Substitutions in a nanobody designed against the RNA-binding protein KhpA

The starting design was a 122-residue nanobody modelled against a mostly helical face of KhpA, an RNA-binding protein from the Terrabacteria group. All structures and binding outcomes described here were computed, and none was measured. Residues are numbered sequentially along each chain, not by an antibody scheme.

Target sequence: MSSIAAESKSISGLLEYLIKSLVDDPESVTITEVERPDITVYEVRVAPGDLGRIIGKQGRVVNALRTVARAAARGERRVQVEVISDAS

Starting binder sequence: QVQLQESGGGLVQPGGSLRLSCAASGFGGGTVIHYWVRQAPGEGREWVSVINWKLKSTYYADSVKGRFTIARDNVKNTLYLLMDSLKSDDTAVYYCAAFVIRRRELDASVHWGQGTQVTVSS

Co-folded model of the target and the binder:
């Protein structure tokens, strides 16, 4: 069965391009799209050693990623980028 | 003092072609990812294409795939968007953008040009 949500995945693809350029372990990068009624959340997971690179000093890197994601949206959807740290 | 200057926009007929250029400077020692974004009247912005020149990979929005080509001239430090088979719904202001990564400083920034108008009308 193929998905018909190609528009949402194209934003994930853009974020993946950017995040793989930021990290030391690009093979550990995953982006999960979480659809909600008024907002799409892109959950970013990276290797633990790369968390600081994705967040950046004072959140400057993750805020730049948010700026790009909002510019990639069609303007009718709210977009959020969240960095997920799984402490398991 | 990152500077991005677009040019090459204009009025074309449906089916026509244009080449947009973006002169880029002031990045310092950062790693740069270039992309194009467009904004049609009364709409939000839409990303069009992105290039990571170090990885030699490109990515396109589905709405332009097969019709647009993003390229970079490393000698001239110039980004291009080659647009073929233009349609009326490609009418927009096109912005050249840069995502600048300063890895040692744990920093990134986004920069935009002032835009160039592309109008596709018969």
């Amino acid at each position: 069965m193929s998905s018909i949500a190609a528009e949402s995945k194209s934003i994930s693809g853009l974020l993946e391009y950017l995040i793989k350029s930021l990290v030391d372990d690009p093979e550990s990068v995953t982006i999960t799209e979480v659809e909600r009624p008024d907002i799409t959340v892109y959950e970013v997971r990276v290797a633990p050693g790369d968390l600081g690179r994705i967040i950046g000093k004072q959140g400057r890197v993750v805020n730049a990623l948010r700026t790009v994601a909002r510019a990639a949206a069609r303007g009718e959807r709210r977009v959020q980028v969240e960095v997920i740290s799984d402490a398991s | 003092q990152v500077q991005l200057q677009e040019s090459g926009g204009g009025l074309v007929q449906p089916g026509g072609s244009l080449r947009l250029s973006c002169a880029a400077s002031g990045f310092g020692g950062g790693t740069v990812i270039h992309y194009w974004v467009r904004q049609a009247p009364g709409e939000g912005r839409e990303w069009v294409s992105v290039i990571n020149w170090k990885l030699k990979s490109t990515y396109y929005a589905d709405s332009v795939k097969g019709r647009f080509t993003i390229a970079r001239d490393n000698v001239k430090n110039t980004l291009y968007l080659l647009m073929d088979s233009l349609k009326s719904d490609d009418t927009a202001v096109y912005y050249c953008a840069a995502f600048v990564i300063r890895r040692r400083e744990l920093d990134a920034s986004v920069h935009w040009g002032q835009g160039t108008q592309v109008t596709v009308s018969s």

The binder's CDR3 placed F99 among target residues L18, L22, A64, L65 and V68, and extended to the target loop around K57. CDR2 lay along the target helix bearing Y17, while framework glutamates paired with target R74. Each mutant was made from the best design so far, the incumbent, and compared with it. All substitutions were in the binder.

The first mutant carried Y59T, replacing a CDR2 tyrosine that touched target G13 and Y17. Predicted engagement of the target intensified, and this mutant became the incumbent. The threonine retained only the Y17 contact, while binder W47 gained a hydrogen bond to target S10 and binder I33 reached target S21. The smaller side chain may have let its neighbours settle against this helix.

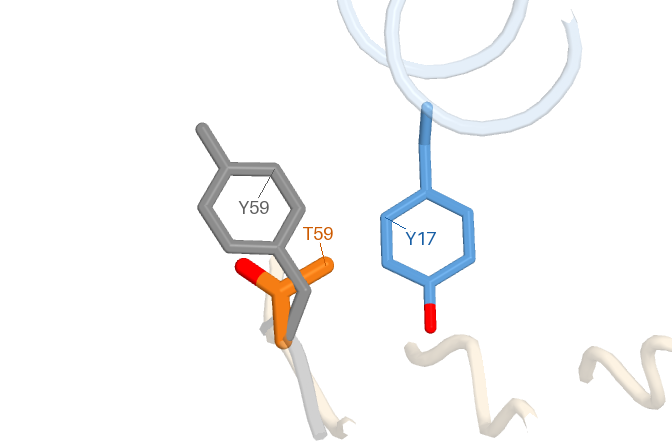
Y59T beside target Y17, with the old binder laid onto the new pose, the old side chain in gray, the new in orange and the target residue in blue. Throughout, dashed lines are the polar contacts of just the one model drawn; a bond that most other predictions lack is treated as absent in the text.

I33L and D107Q together altered a CDR1 isoleucine lying against target Y17, L18 and S21 and a CDR3 aspartate salt-bridged to target R60. The pair was predicted to impair binding severely and was dropped. The leucine lost target Y17, and the neutral glutamine only grazed target K57, R60 and V61. Either change could have been responsible.

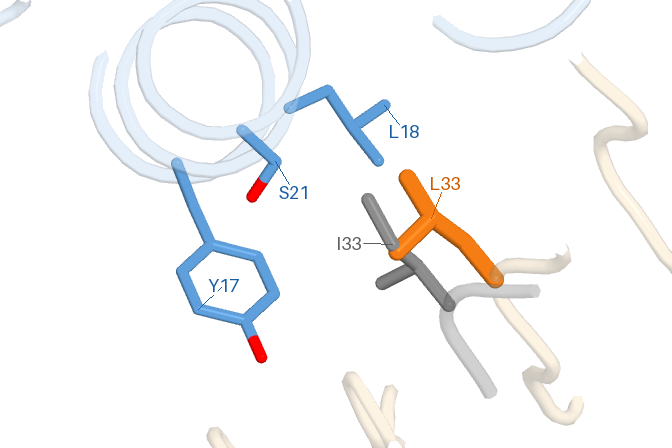
I33L with target Y17, L18 and S21.

F99M replaced the CDR3 phenylalanine seated among target L18, L22, A64, L65 and V68. In the model it appeared to impair binding greatly, and the incumbent stood. The pose shifted, and of those partners methionine kept only A64 and V68. A flexible chain probably could not span this hydrophobic site as the broad ring had.

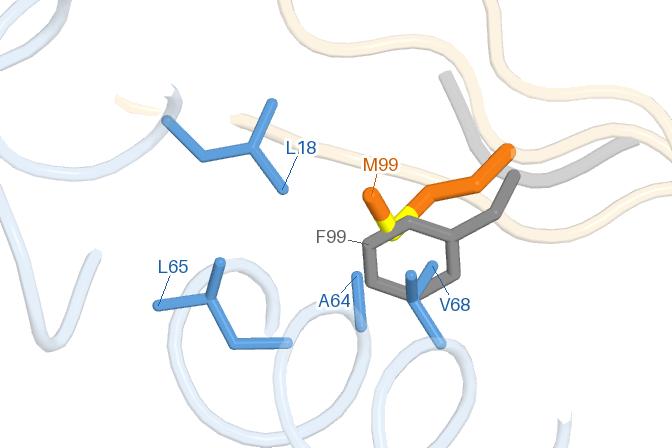
F99M with target L18, A64, L65 and V68, the old binder laid onto the new pose.

L106W and D107S changed adjacent CDR3 residues. The leucine had rested on target R53, G56 and K57, and the aspartate had paired with target R60. Computed engagement of the target intensified, and both substitutions joined Y59T in the incumbent. The tryptophan lay against target G52 and R53 and preserved a backbone hydrogen bond with K57, while the serine touched R60 without a salt bridge. Binder R103 also gained a backbone hydrogen bond to target R53. The indole may have offered that arginine a broad surface to lie on, although this mutant could not separate the two substitutions.

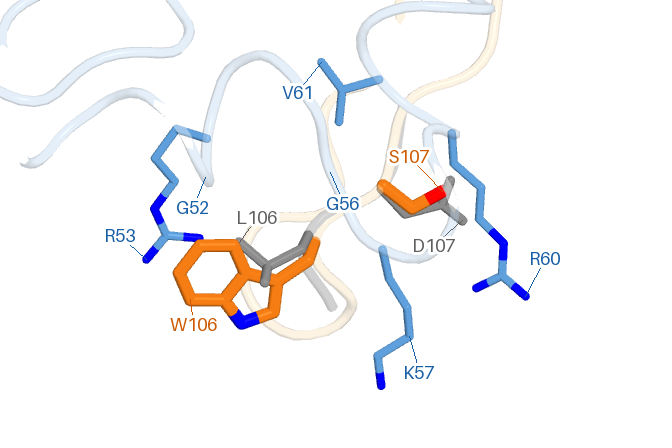
L106W and D107S with target G52, R53, K57 and R60.

N52V and F99H replaced a CDR2 asparagine that contacted target Y17 and the phenylalanine in the hydrophobic site. The pair was predicted to impair binding severely and was not kept. No reliable pose emerged, so new contacts could not be assigned. Placing a polar histidine among aliphatic side chains was a plausible cost, but the valine may have contributed.

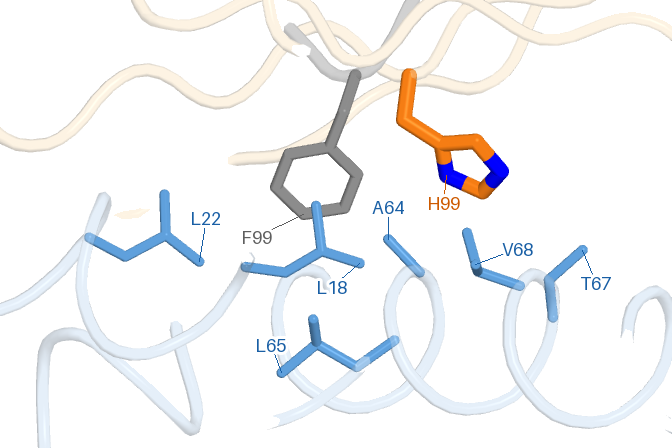
F99H with target L18, L22, A64, L65, T67 and V68.

T59Y and W106L restored two starting residues, removing the threonine on target Y17 and the tryptophan on target G52 and R53. Modelled binding appeared much weaker, and the incumbent was retained. The tyrosine again reached target G13, the leucine lay on target G56 and K57, and binder R103 lost its hold on target R53. Binder S107 was still present, so it was evidently not enough to sustain the earlier gains.

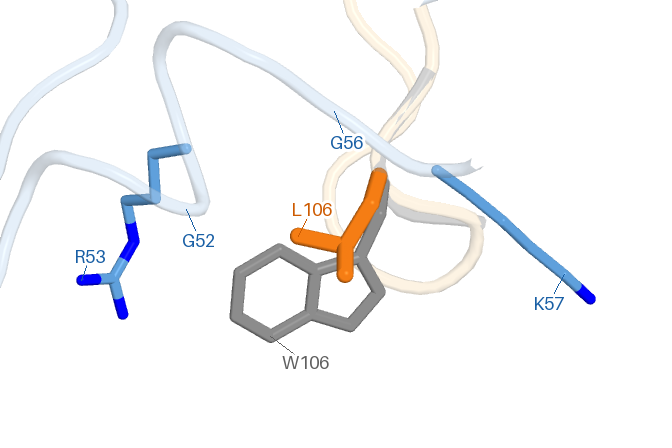
W106L with target G52, R53, G56 and K57.

The next mutant combined S57T, at a CDR2 serine touching target Y17, with W106L, at the tryptophan on target G52 and R53. Its predicted engagement of the target waned, and it was set aside. The threonine added a hydrogen bond to Y17 and the leucine touched target R53, G56 and K57, but binder R103 lost its backbone bond to R53. Removal of the indole may have outweighed any benefit in CDR2.

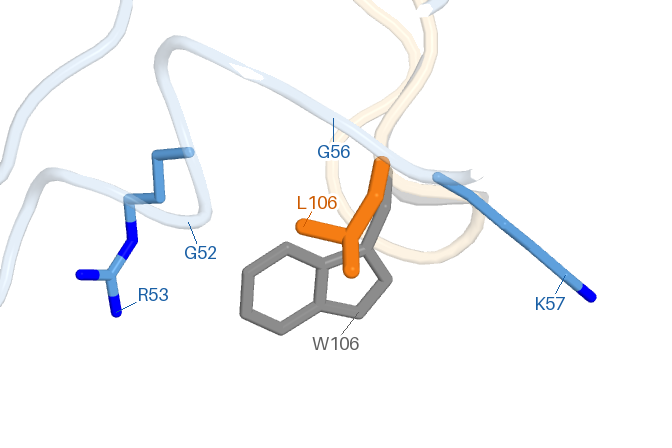
W106L with target G52, R53, G56 and K57.

I101V shortened a CDR3 isoleucine that contacted target S21 and L22. By the computation it probably impaired binding, and isoleucine was kept. Valine held L22 but no longer reached S21. The missing carbon seemed to matter for a close fit, despite new hydrogen bonds elsewhere.

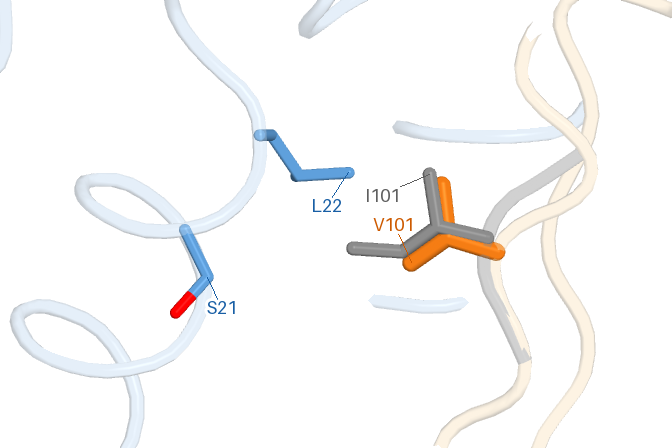
I101V with target S21 and L22.

S57W and W106L replaced the serine beside target Y17 and the tryptophan over target G52 and R53. Together they appeared to impair modelled binding greatly, and neither was adopted. The new tryptophan touched Y17 without the serine's backbone hydrogen bond, and binder R103 again lost its bond to target R53. The loss exceeded that of S57T with W106L, suggesting that position 57 accommodated a bulky ring less well than a small polar group.

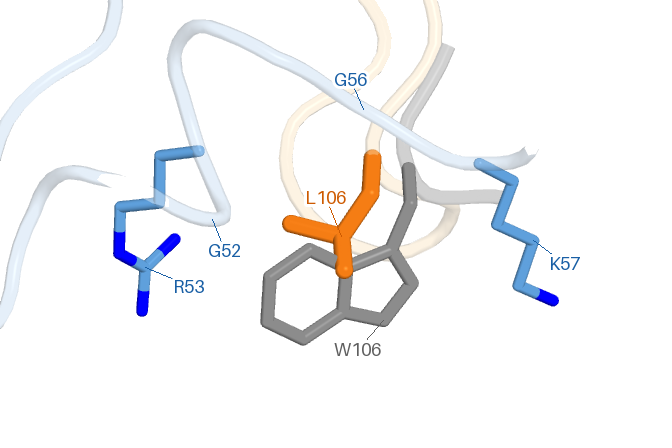
W106L with target G52, R53, G56 and K57.

F99L exchanged the ring that bridged target L18, L22, A64, L65 and V68 for a branched aliphatic side chain. Predicted engagement waned sharply, and the incumbent remained. Leucine touched only target L18. Methionine had kept one side of the site and leucine kept the other, which implied that hydrophobicity was insufficient without the size and shape of phenylalanine.

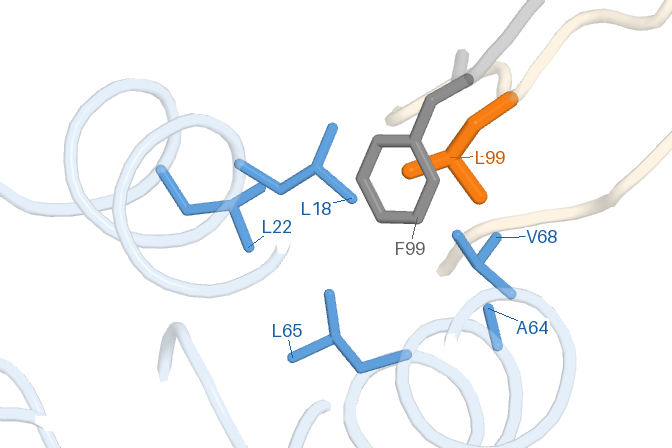
F99L with target L18, L22, A64, L65 and V68.

I101V and S107D altered the isoleucine on target S21 and L22 and the serine on target R60. The pair was predicted to impair binding severely and was discarded. Valine again lost S21, and the aspartate touched R60 without forming a salt bridge. Because I101V alone had cost less, aspartate probably added a penalty, perhaps from partly burying an unpaired charge.

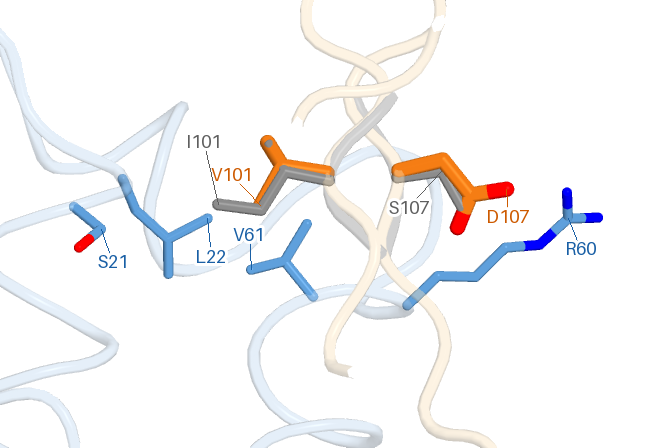
S107D and I101V with target S21, L22, R60 and V61.

V110Y enlarged a CDR3 valine that sat against target T67 and V68. It appeared to impair binding in the model, so valine stayed. Tyrosine reached no new partners, and binder W112 lost contact with target T67. The ring may have crowded this framework residue.

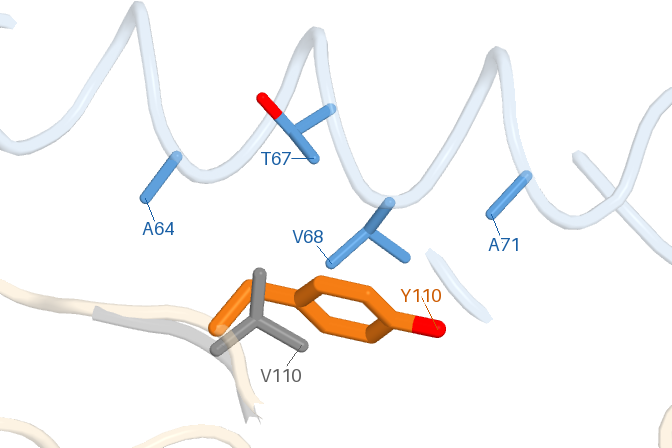
V110Y with target A64, T67, V68 and A71.

S107F replaced the serine next to target R60. Computed engagement of the target waned, leaving the incumbent in place. Phenylalanine also touched R60 and no other contact changed, so the contacts did not explain the result.

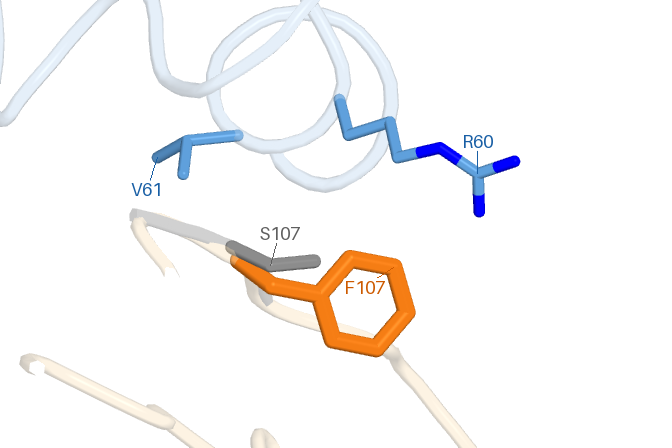
S107F with target R60 and V61.

W106Y put a different aromatic residue in place of the tryptophan on target G52 and R53. It was predicted to impair binding greatly and was not carried forward. Tyrosine kept both partners and the backbone bond to target K57, and also leaned on that lysine. These contacts gave no clear cause, but the single substitution pointed to the indole itself, possibly its larger surface, as important.

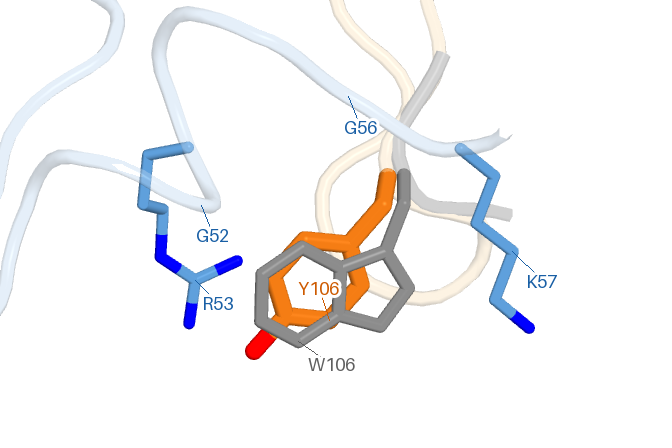
W106Y with target G52, R53, G56 and K57.

I101F introduced a ring where isoleucine had met target S21 and L22. Modelled binding appeared far weaker, and the incumbent stood. Phenylalanine left S21 and touched target L22, R53 and V61, while binder R103 lost its backbone bond to R53. Taken with I101V, this suggested a site fitted to isoleucine, since both a smaller and a larger residue gave up S21.

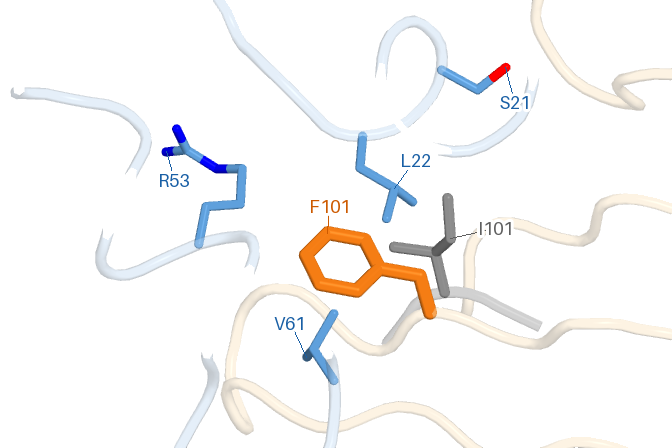
I101F with target S21, L22, R53 and V61.

I33H and R103I changed the isoleucine on target Y17, L18 and S21 and the CDR3 arginine that salt-bridged target D24 and lay against target R53. Predicted engagement waned steeply, and both were dropped. Histidine kept the isoleucine's partners and hydrogen-bonded to S21, but binder I103 only brushed R53, and binder F99 lost target L22. A polar ring beside the hydrophobic site, the loss of the arginine, or both may have been responsible.

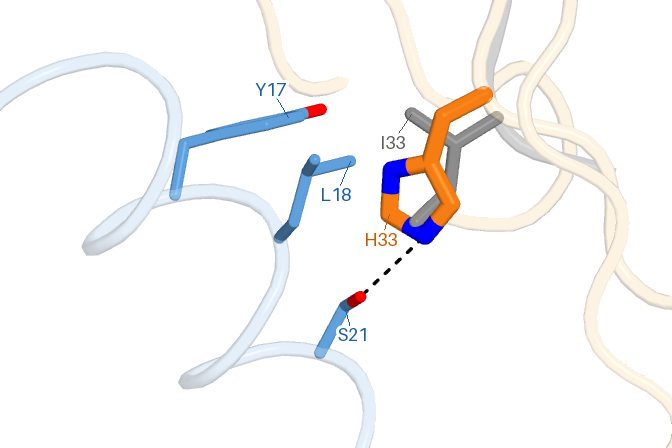
I33H with target Y17, L18 and S21.

T58I and R103S replaced a CDR2 threonine that scarcely reached target Y17 and the arginine on target D24 and R53. The pair probably made little difference to predicted binding, and the incumbent was kept. The isoleucine remained marginal and the serine made no lasting contact, while binder R45 gained a backbone bond to target A71 and binder D62 a salt bridge to target K9. The arginine thus seemed replaceable here, perhaps because these contacts, or relief of its repulsion with target R53, compensated.

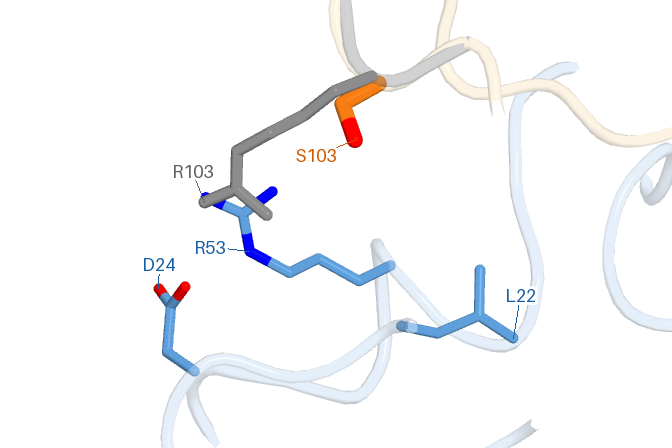
R103S with target L22, D24 and R53.

A108M lengthened a CDR3 alanine that rested on target V61. It appeared to impair modelled binding severely and was rejected. The binder could not be placed with confidence, so the cause was uncertain, but there may have been room for little more than a methyl group.

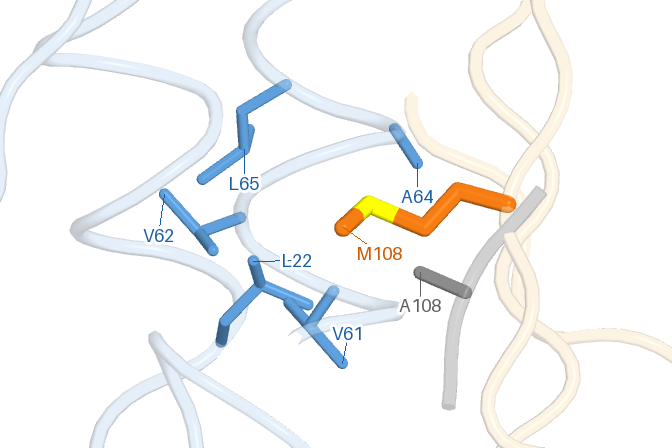
A108M with target L22, V61, V62, A64 and L65.

The best design overall was the fourth mutant, carrying Y59T, L106W and D107S. It was predicted to bind far better than the starting design, and its interface was modelled with confidence.

Final binder sequence: QVQLQESGGGLVQPGGSLRLSCAASGFGGGTVIHYWVRQAPGEGREWVSVINWKLKSTTYADSVKGRFTIARDNVKNTLYLLMDSLKSDDTAVYYCAAFVIRRREWSASVHWGQGTQVTVSS

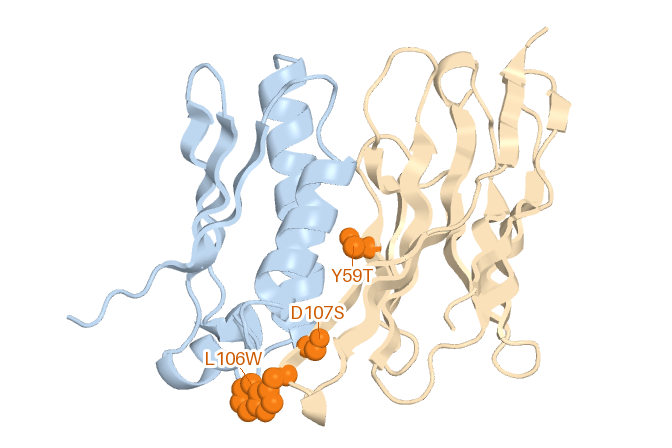
The final complex, with the target in pale blue, the binder in pale orange and the side chains changed by Y59T, L106W and D107S as orange spheres.

The predictions favored an interface carried mainly by CDR3, with phenylalanine at binder position 99 spanning the target's hydrophobic site, isoleucine at 101 against target S21 and L22, and tryptophan at 106 over target G52 and R53. Around these anchors they favored compact binder residues: serine at 107 beside target R60, alanine at 108 on target V61, valine at 110 on target T67 and V68, and threonine at 59 on target Y17. Support for keeping binder I33, N52 and S57 was less direct, as each was changed only in combination. The predictions argued against shrinking the anchors, adding bulk at binder positions 101, 107, 108 or 110, and choosing aspartate at 107 merely because a target arginine lay nearby.